Researcher: A phenylalanine, paired with another on a helix and flanked by arginines, marks this site on the Lcl C-terminal domain-containing protein from Halomonas.

The target is: MTSLRPALLLLALAAPMALGSETERFRFPVAGLVVDSAEELVWQRCSLGQAFVEGRCEGEAADVTLAEAETYAEAQSSRDCPWRLPRFFEMRSLMREDNRADVAIDTTAFPDTPRGWYWNQASAGGHSQQDCFVDFAGNGRTRCNMAGEFHVRLVMEQQETTGACRAPGNDR

The starting minibinder is: MSKEKILLAEKEIFRDMKTVMRKLKAEMEDIAKNGASEKSMKKIRWLLDIMEELIENYIELKKEQAKQ

Predicted structure:
Amino acid sequence: MTSLRPALLLLALAAPMALGSETERFRFPVAGLVVDSAEELVWQRCSLGQAFVEGRCEGEAADVTLAEAETYAEAQSSRDCPWRLPRFFEMRSLMREDNRADVAIDTTAFPDTPRGWYWNQASAGGHSQQDCFVDFAGNGRTRCNMAGEFHVRLVMEQQETTGACRAPGNDR
Amino acid sequence: MSKEKILLAEKEIFRDMKTVMRKLKAEMEDIAKNGASEKSMKKIRWLLDIMEELIENYIELKKEQAKQ
Repeated sequence: MTSLRPALLLLALAAPMALGSETERFRFPVAGLVVDSAEELVWQRCSLGQAFVEGRCEGEAADVTLAEAETYAEAQSSRDCPWRLPRFFEMRSLMREDNRADVAIDTTAFPDTPRGWYWNQASAGGHSQQDCFVDFAGNGRTRCNMAGEFHVRLVMEQQETTGACRAPGNDR
Repeated sequence: MSKEKILLAEKEIFRDMKTVMRKLKAEMEDIAKNGASEKSMKKIRWLLDIMEELIENYIELKKEQAKQ
């Protein structure tokens, strides 16, 4: 078969054009942020206490009270970048069914995710003990009605201003 | 826990249940139009798992209410 126009087909650069052919749930247009196309959300890539450095979330994730978590969210929030605690469904939606890592989350999108419970948005009135929580350890689990100090991962609605938003520590 | 706070927690659980239901309906409609796949069936199962967890969360909330 002498009609291998394969050099042209090989040079059709299908590989480069194929790089953009799939719809992926998580995209990373801004350092330290994760755009979640399935839920139309933007997540902070690292947990409170960590900093996004060269593709990793460095440092130890903090365990904080609900009041501290809410204060942190307010400190990060602005009209153009309205960071908040996630709702239970939003946080639960990050838990992977086919996890192969030590934690049930996409570790490419959310590297260095700690074991332990995460705060979700408190019920109206700020009562933590009636909220439901996610722990990504192992295969993942959920539980409601707990008191304690827990990890924080902030989220916001995806907006036109998303490109101007920055993760903590990436503003300096 | 106060009666008012329990009612508010209940509203949040139902809001999440409604979100899961909406997504299940949308997925079923997409399957009807574009055909089922292993990926789409895994998505349905995943949404059903979340609904079961929300139901258990509601049951636990009501057990805590009964202790008040």

Modeller: Every structure and outcome here is computed, with no experiment behind it. The starting binder, our first reference, has no reliably predicted position on the target.

Researcher: Then binder Ile50, on helix 2, has no assignable contacts. Does I50Q undermine the reference?

Modeller: Yes, predicted binding falls. The variant has no dependable placement either, so contacts cannot explain why.

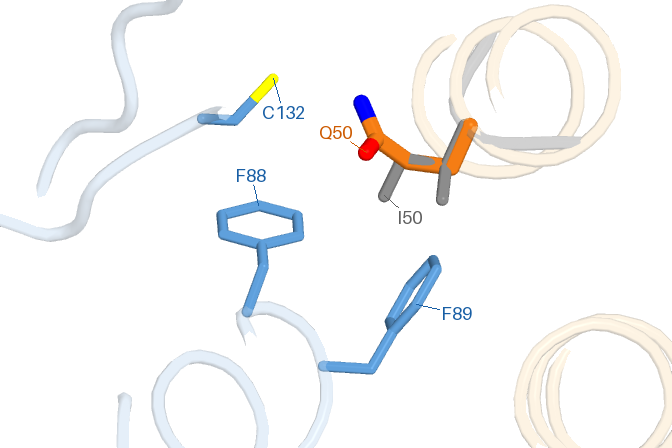
I50Q near target Phe88, Phe89 and Cys132, with the old binder overlaid on the new pose, the old side chain gray, the new orange and target residues blue. Throughout, dashed lines are the polar contacts of just the one model drawn; the text counts only contacts that most of the models share.

Researcher: Rate K5R, on helix 1, where the lysine's partners are also unknown.

Modeller: Neutral, most likely. The positive charge is preserved, the placement remains uncertain, and the reference stays.

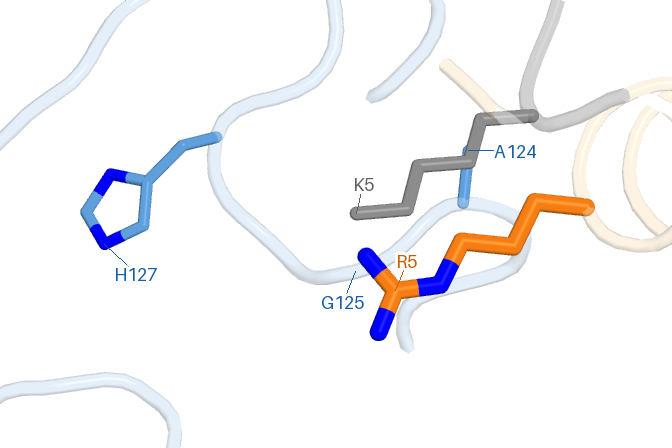
K5R near target Ala124, Gly125 and His127.

Researcher: Binder Glu53, on helix 2, has no defined partners either. With E53T, which way would binding move?

Modeller: Downward, most likely. Neither model is trustworthy enough to supply a reason.

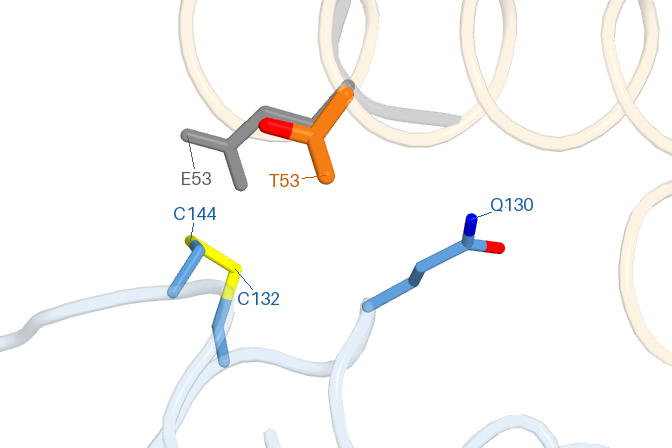
E53T in overlay, near target Gln130, Cys132 and Cys144.

Researcher: Should I prioritize N57M, replacing a similarly unplaced asparagine on helix 2?

Modeller: Yes, predicted binding rises sharply, and this becomes the reference. The binder now has a credible pose, with its Met57 against target Phe88 and Cys132. A long, flexible, nonpolar side chain probably covers that hydrophobic patch better than a short amide.

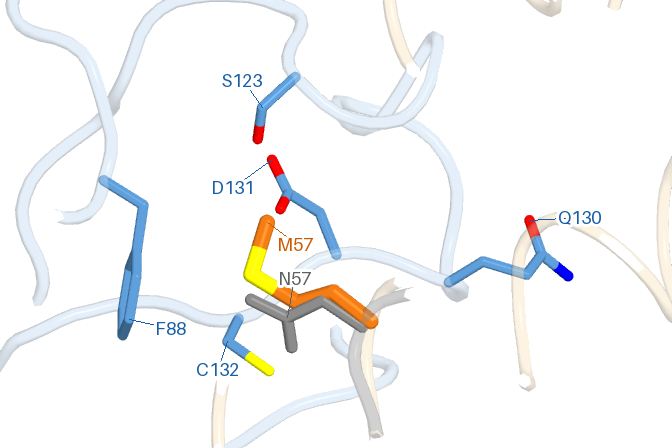
N57M in overlay, near target Phe88, Gln130 and Cys132.

Researcher: Binder Asp16, on helix 1, lies against target Arg87 and Phe89, forming a salt bridge with the arginine and a hydrogen bond to the phenylalanine's backbone. Can D16Q out-bind the reference?

Modeller: No, it is predicted to fall far short, and the pose becomes unreliable. Glutamine is neutral and longer, so it cannot form the salt bridge and may misalign the hydrogen bond.

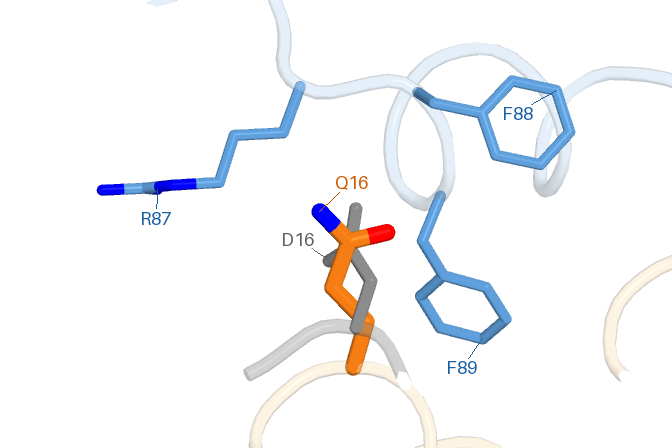
D16Q near target Arg87, Phe88 and Phe89.

Researcher: Binder Glu53 now meets target Phe88 and Thr142 and forms a salt bridge with Arg92. Is E53L a gain or a loss?

Modeller: A large predicted loss, leaving no clear placement. Leucine offers packing but cannot pair with arginine. Threonine also fared worse earlier, suggesting that the carboxylate matters.

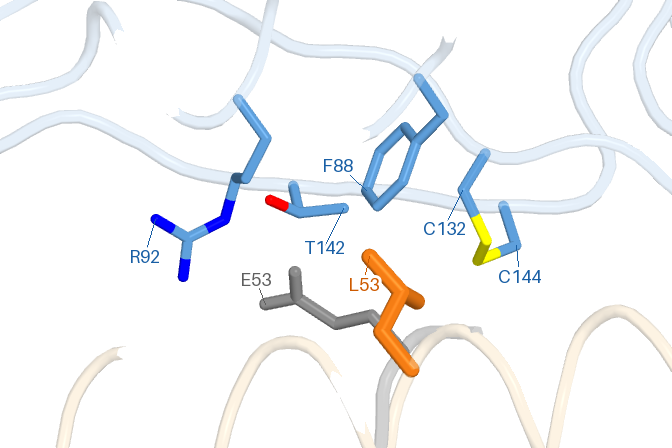
E53L laid onto the reference pose, near target Phe88, Arg92 and Thr142.

Researcher: Does D16V, replacing the aspartate beside target Arg87 and Phe89, undermine the reference?

Modeller: Yes, severely in the prediction, and the docking becomes uncertain. Valine's side chain offers neither charge nor hydrogen bonding. With both polar and nonpolar substitutions failing, this spot seems to need the acid.

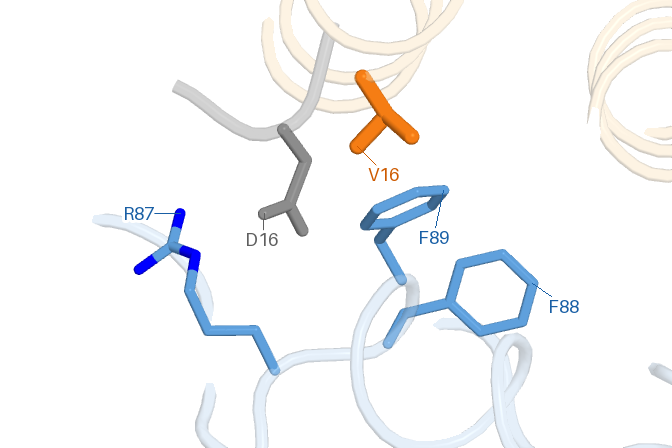
D16V near target Arg87, Phe88 and Phe89.

Researcher: Binder Glu60, on helix 2, rests against target Gln130 and Asn145. How do you rate E60N?

Modeller: Beneficial, most likely, and it joins N57M in the reference. The asparagine only grazes target Gln130 and Cys144. A shorter, neutral side chain may fit this edge more easily, though the contacts do not establish why.

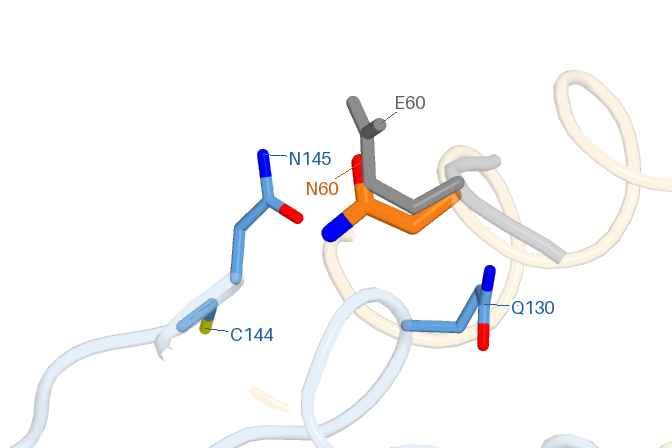
E60N near target Gln130, Cys144 and Asn145.

Researcher: Binder Met57 covers target Phe88 and Cys132. If the reference acquired M57T, where would binding go?

Modeller: Steeply downward, most likely, with no convincing pose left. Threonine, like the original asparagine, is probably too short and polar for that patch.

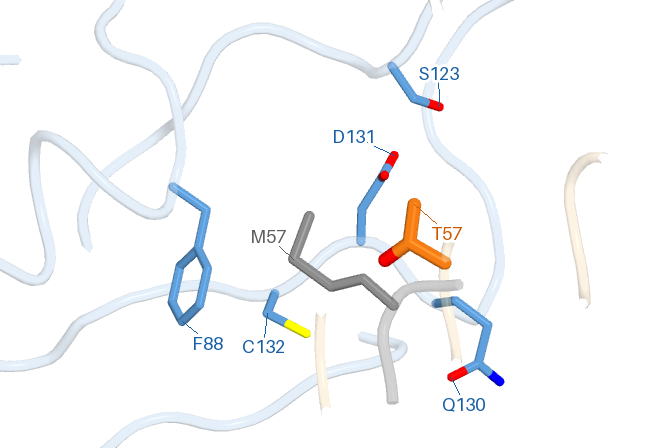
M57T near target Phe88, Gln130 and Cys132.

Researcher: Binder Glu12, on helix 1, just brushes target Ser123. Should I prioritize E12N?

Modeller: Yes, modelled binding rises, so the reference takes it. The asparagine settles against target Arg87, although binder Trp46 loses a hydrogen bond to the backbone of target Met95. The new packing may outweigh that loss.

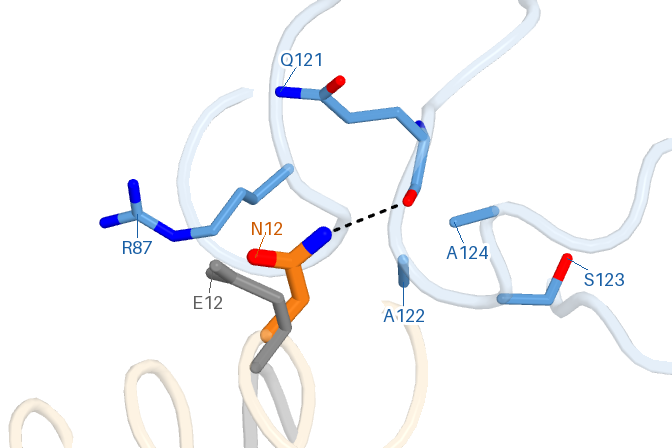
E12N near target Arg87, Gln121 and Ser123.

Researcher: That Trp46, on helix 2, leans on target Ser93 and Glu97. Can W46Y out-bind the reference?

Modeller: Yes, it is predicted to, and it is carried forward. Tyrosine keeps the Glu97 contact and hydrogen-bonds to the target backbone at Arg92, Ser93 and Met95. Its hydroxyl can both donate and accept, which probably suits this stretch better than tryptophan's donor-only ring nitrogen.

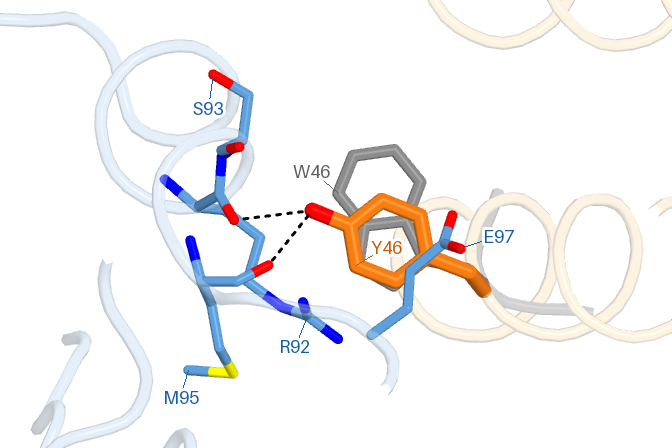
W46Y near target Arg92, Ser93, Met95 and Glu97.

Researcher: Binder Ile50 now nestles against target Phe89 and Arg92. Is I50F a gain or a loss?

Modeller: A large computed loss. Phenylalanine meets the same residues, while binder Tyr46 and Glu53 add packing against target Arg96 and Arg92, respectively. But binder Asn12 and Arg15 lose their packing with target Arg87, and Arg15 loses its salt bridge to target Glu157. The bulkier ring may lever helix 1 away.

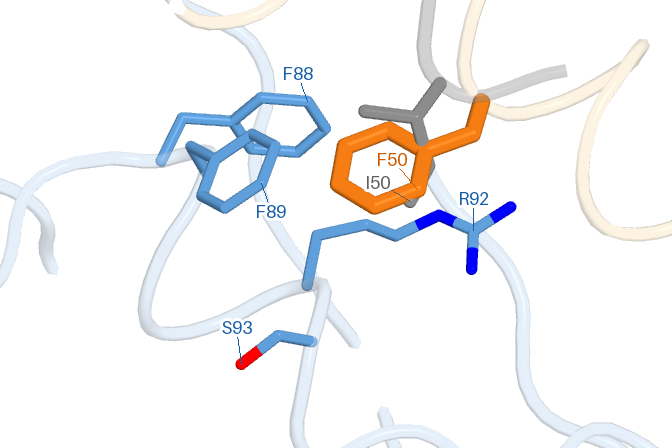
I50F near target Phe88, Phe89, Arg92 and Ser93.

Researcher: Binder Lys42, on helix 2, forms a salt bridge with target Asp98. Does K42R undermine the reference?

Modeller: No, predicted binding keeps pace, and the reference stands. Arginine retains the charge but finds no lasting partner, suggesting that the bridge contributes little.

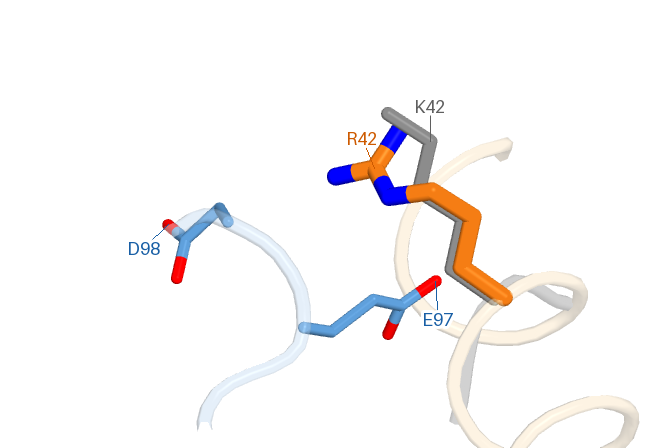
K42R near target Glu97 and Asp98.

Researcher: Binder Met1, in the N-terminal loop, touches target His127. Rate M1H.

Modeller: Neutral, most likely. Histidine makes no persistent contact. Chain ends are often mobile, so the methionine's contact may be worth little.

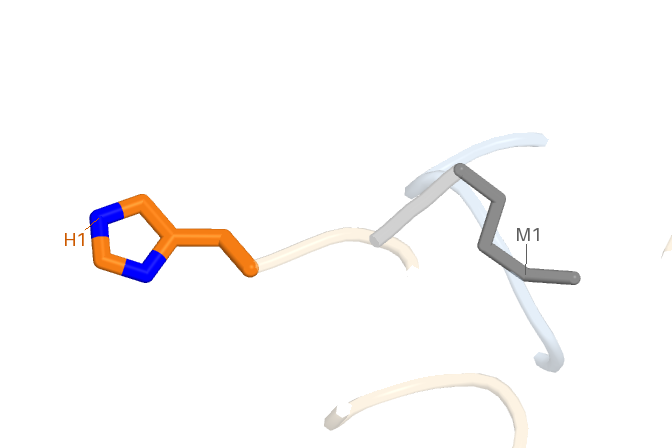
M1H in overlay, with no target residue close enough to draw.

Researcher: If K42I replaced the lysine paired with target Asp98, which way would binding move?

Modeller: Probably nowhere; the prediction stays flat. Isoleucine loses the bridge and only skims target Glu97, so positive charge seems dispensable here.

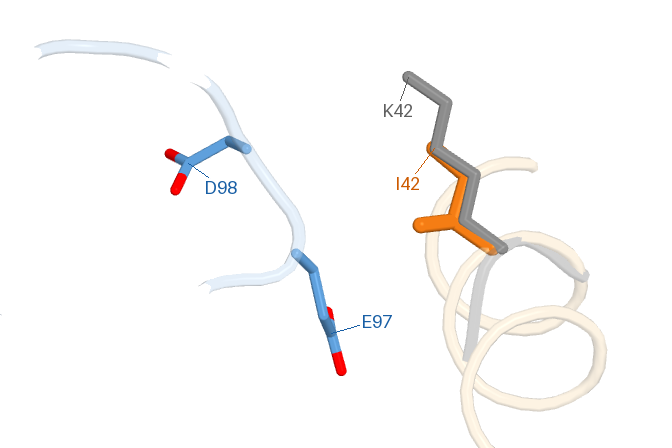
K42I near target Glu97 and Asp98.

Researcher: Should I prioritize M1Q, replacing the methionine beside target His127?

Modeller: There is no particular reason to, as expected binding is about unchanged. The pose shifts and glutamine holds no stable contact, again suggesting a tolerant position.

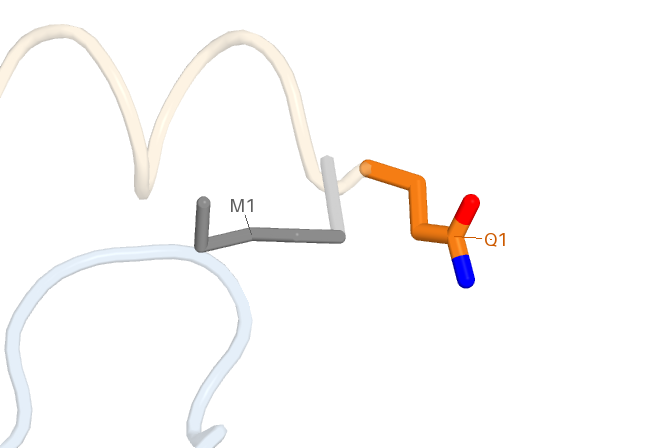
M1Q in overlay, with no target residue close enough to draw.

Researcher: Can K42N, at the lysine bridging to target Asp98, out-bind the reference?

Modeller: No, the prediction is roughly a tie. Asparagine has no consistent target partner. Water may screen the original bridge, which would fit all three substitutions here.

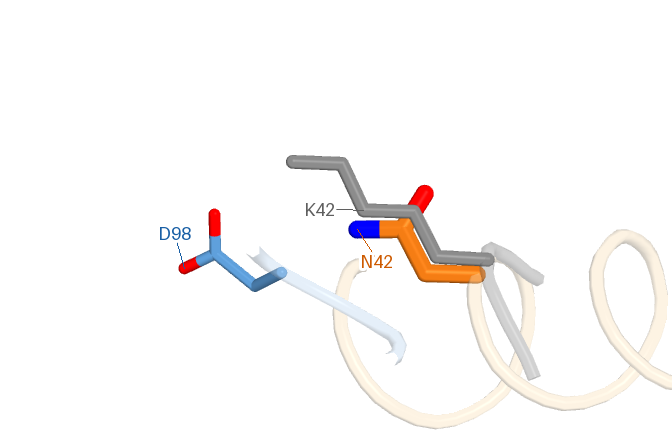
K42N near target Asp98.

Researcher: Which design ranks best overall?

Modeller: E12N/W46Y/N57M/E60N, which has a confidently modelled interface and far better predicted binding than the start.

Its sequence is: MSKEKILLAEKNIFRDMKTVMRKLKAEMEDIAKNGASEKSMKKIRYLLDIMEELIEMYINLKKEQAKQ

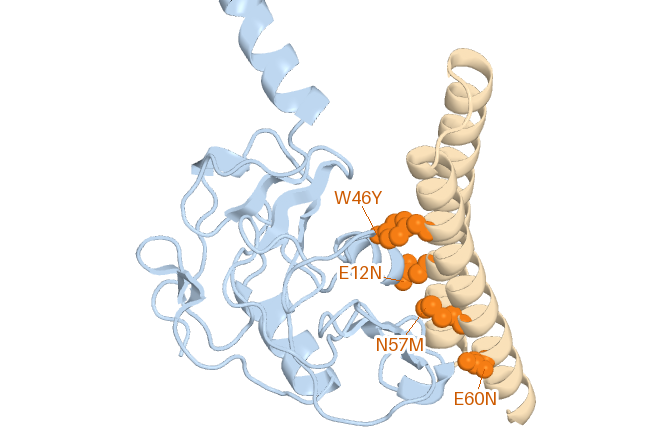
The final complex, with the target pale blue, the binder pale orange and side chains that differ from the start as orange spheres.

Researcher: What does this target want from a binder?

Modeller: The predictions favor nonpolar cover for target Phe88 and Phe89, with acids for the flanking arginines. Binder position 57 wants a long hydrophobic side chain such as methionine, while position 50 prefers isoleucine to polar glutamine or bulky phenylalanine. Binder Asp16 pairs with target Arg87, and binder Glu53 with target Arg92.

Around that core, they favor tyrosine at binder position 46 to engage the target backbone, and asparagine over glutamate at 12 and 60. In the final model, binder Asn60 hydrogen-bonds to target Asn145. Binder Thr19, Val20, Lys23 and Leu54 also cover the phenylalanines, though no variant tests them. Binder positions 1 and 42 tolerate every substitution tried. The changes to avoid are removing the acid at 16 or 53, putting a short polar residue at 57, and crowding position 50.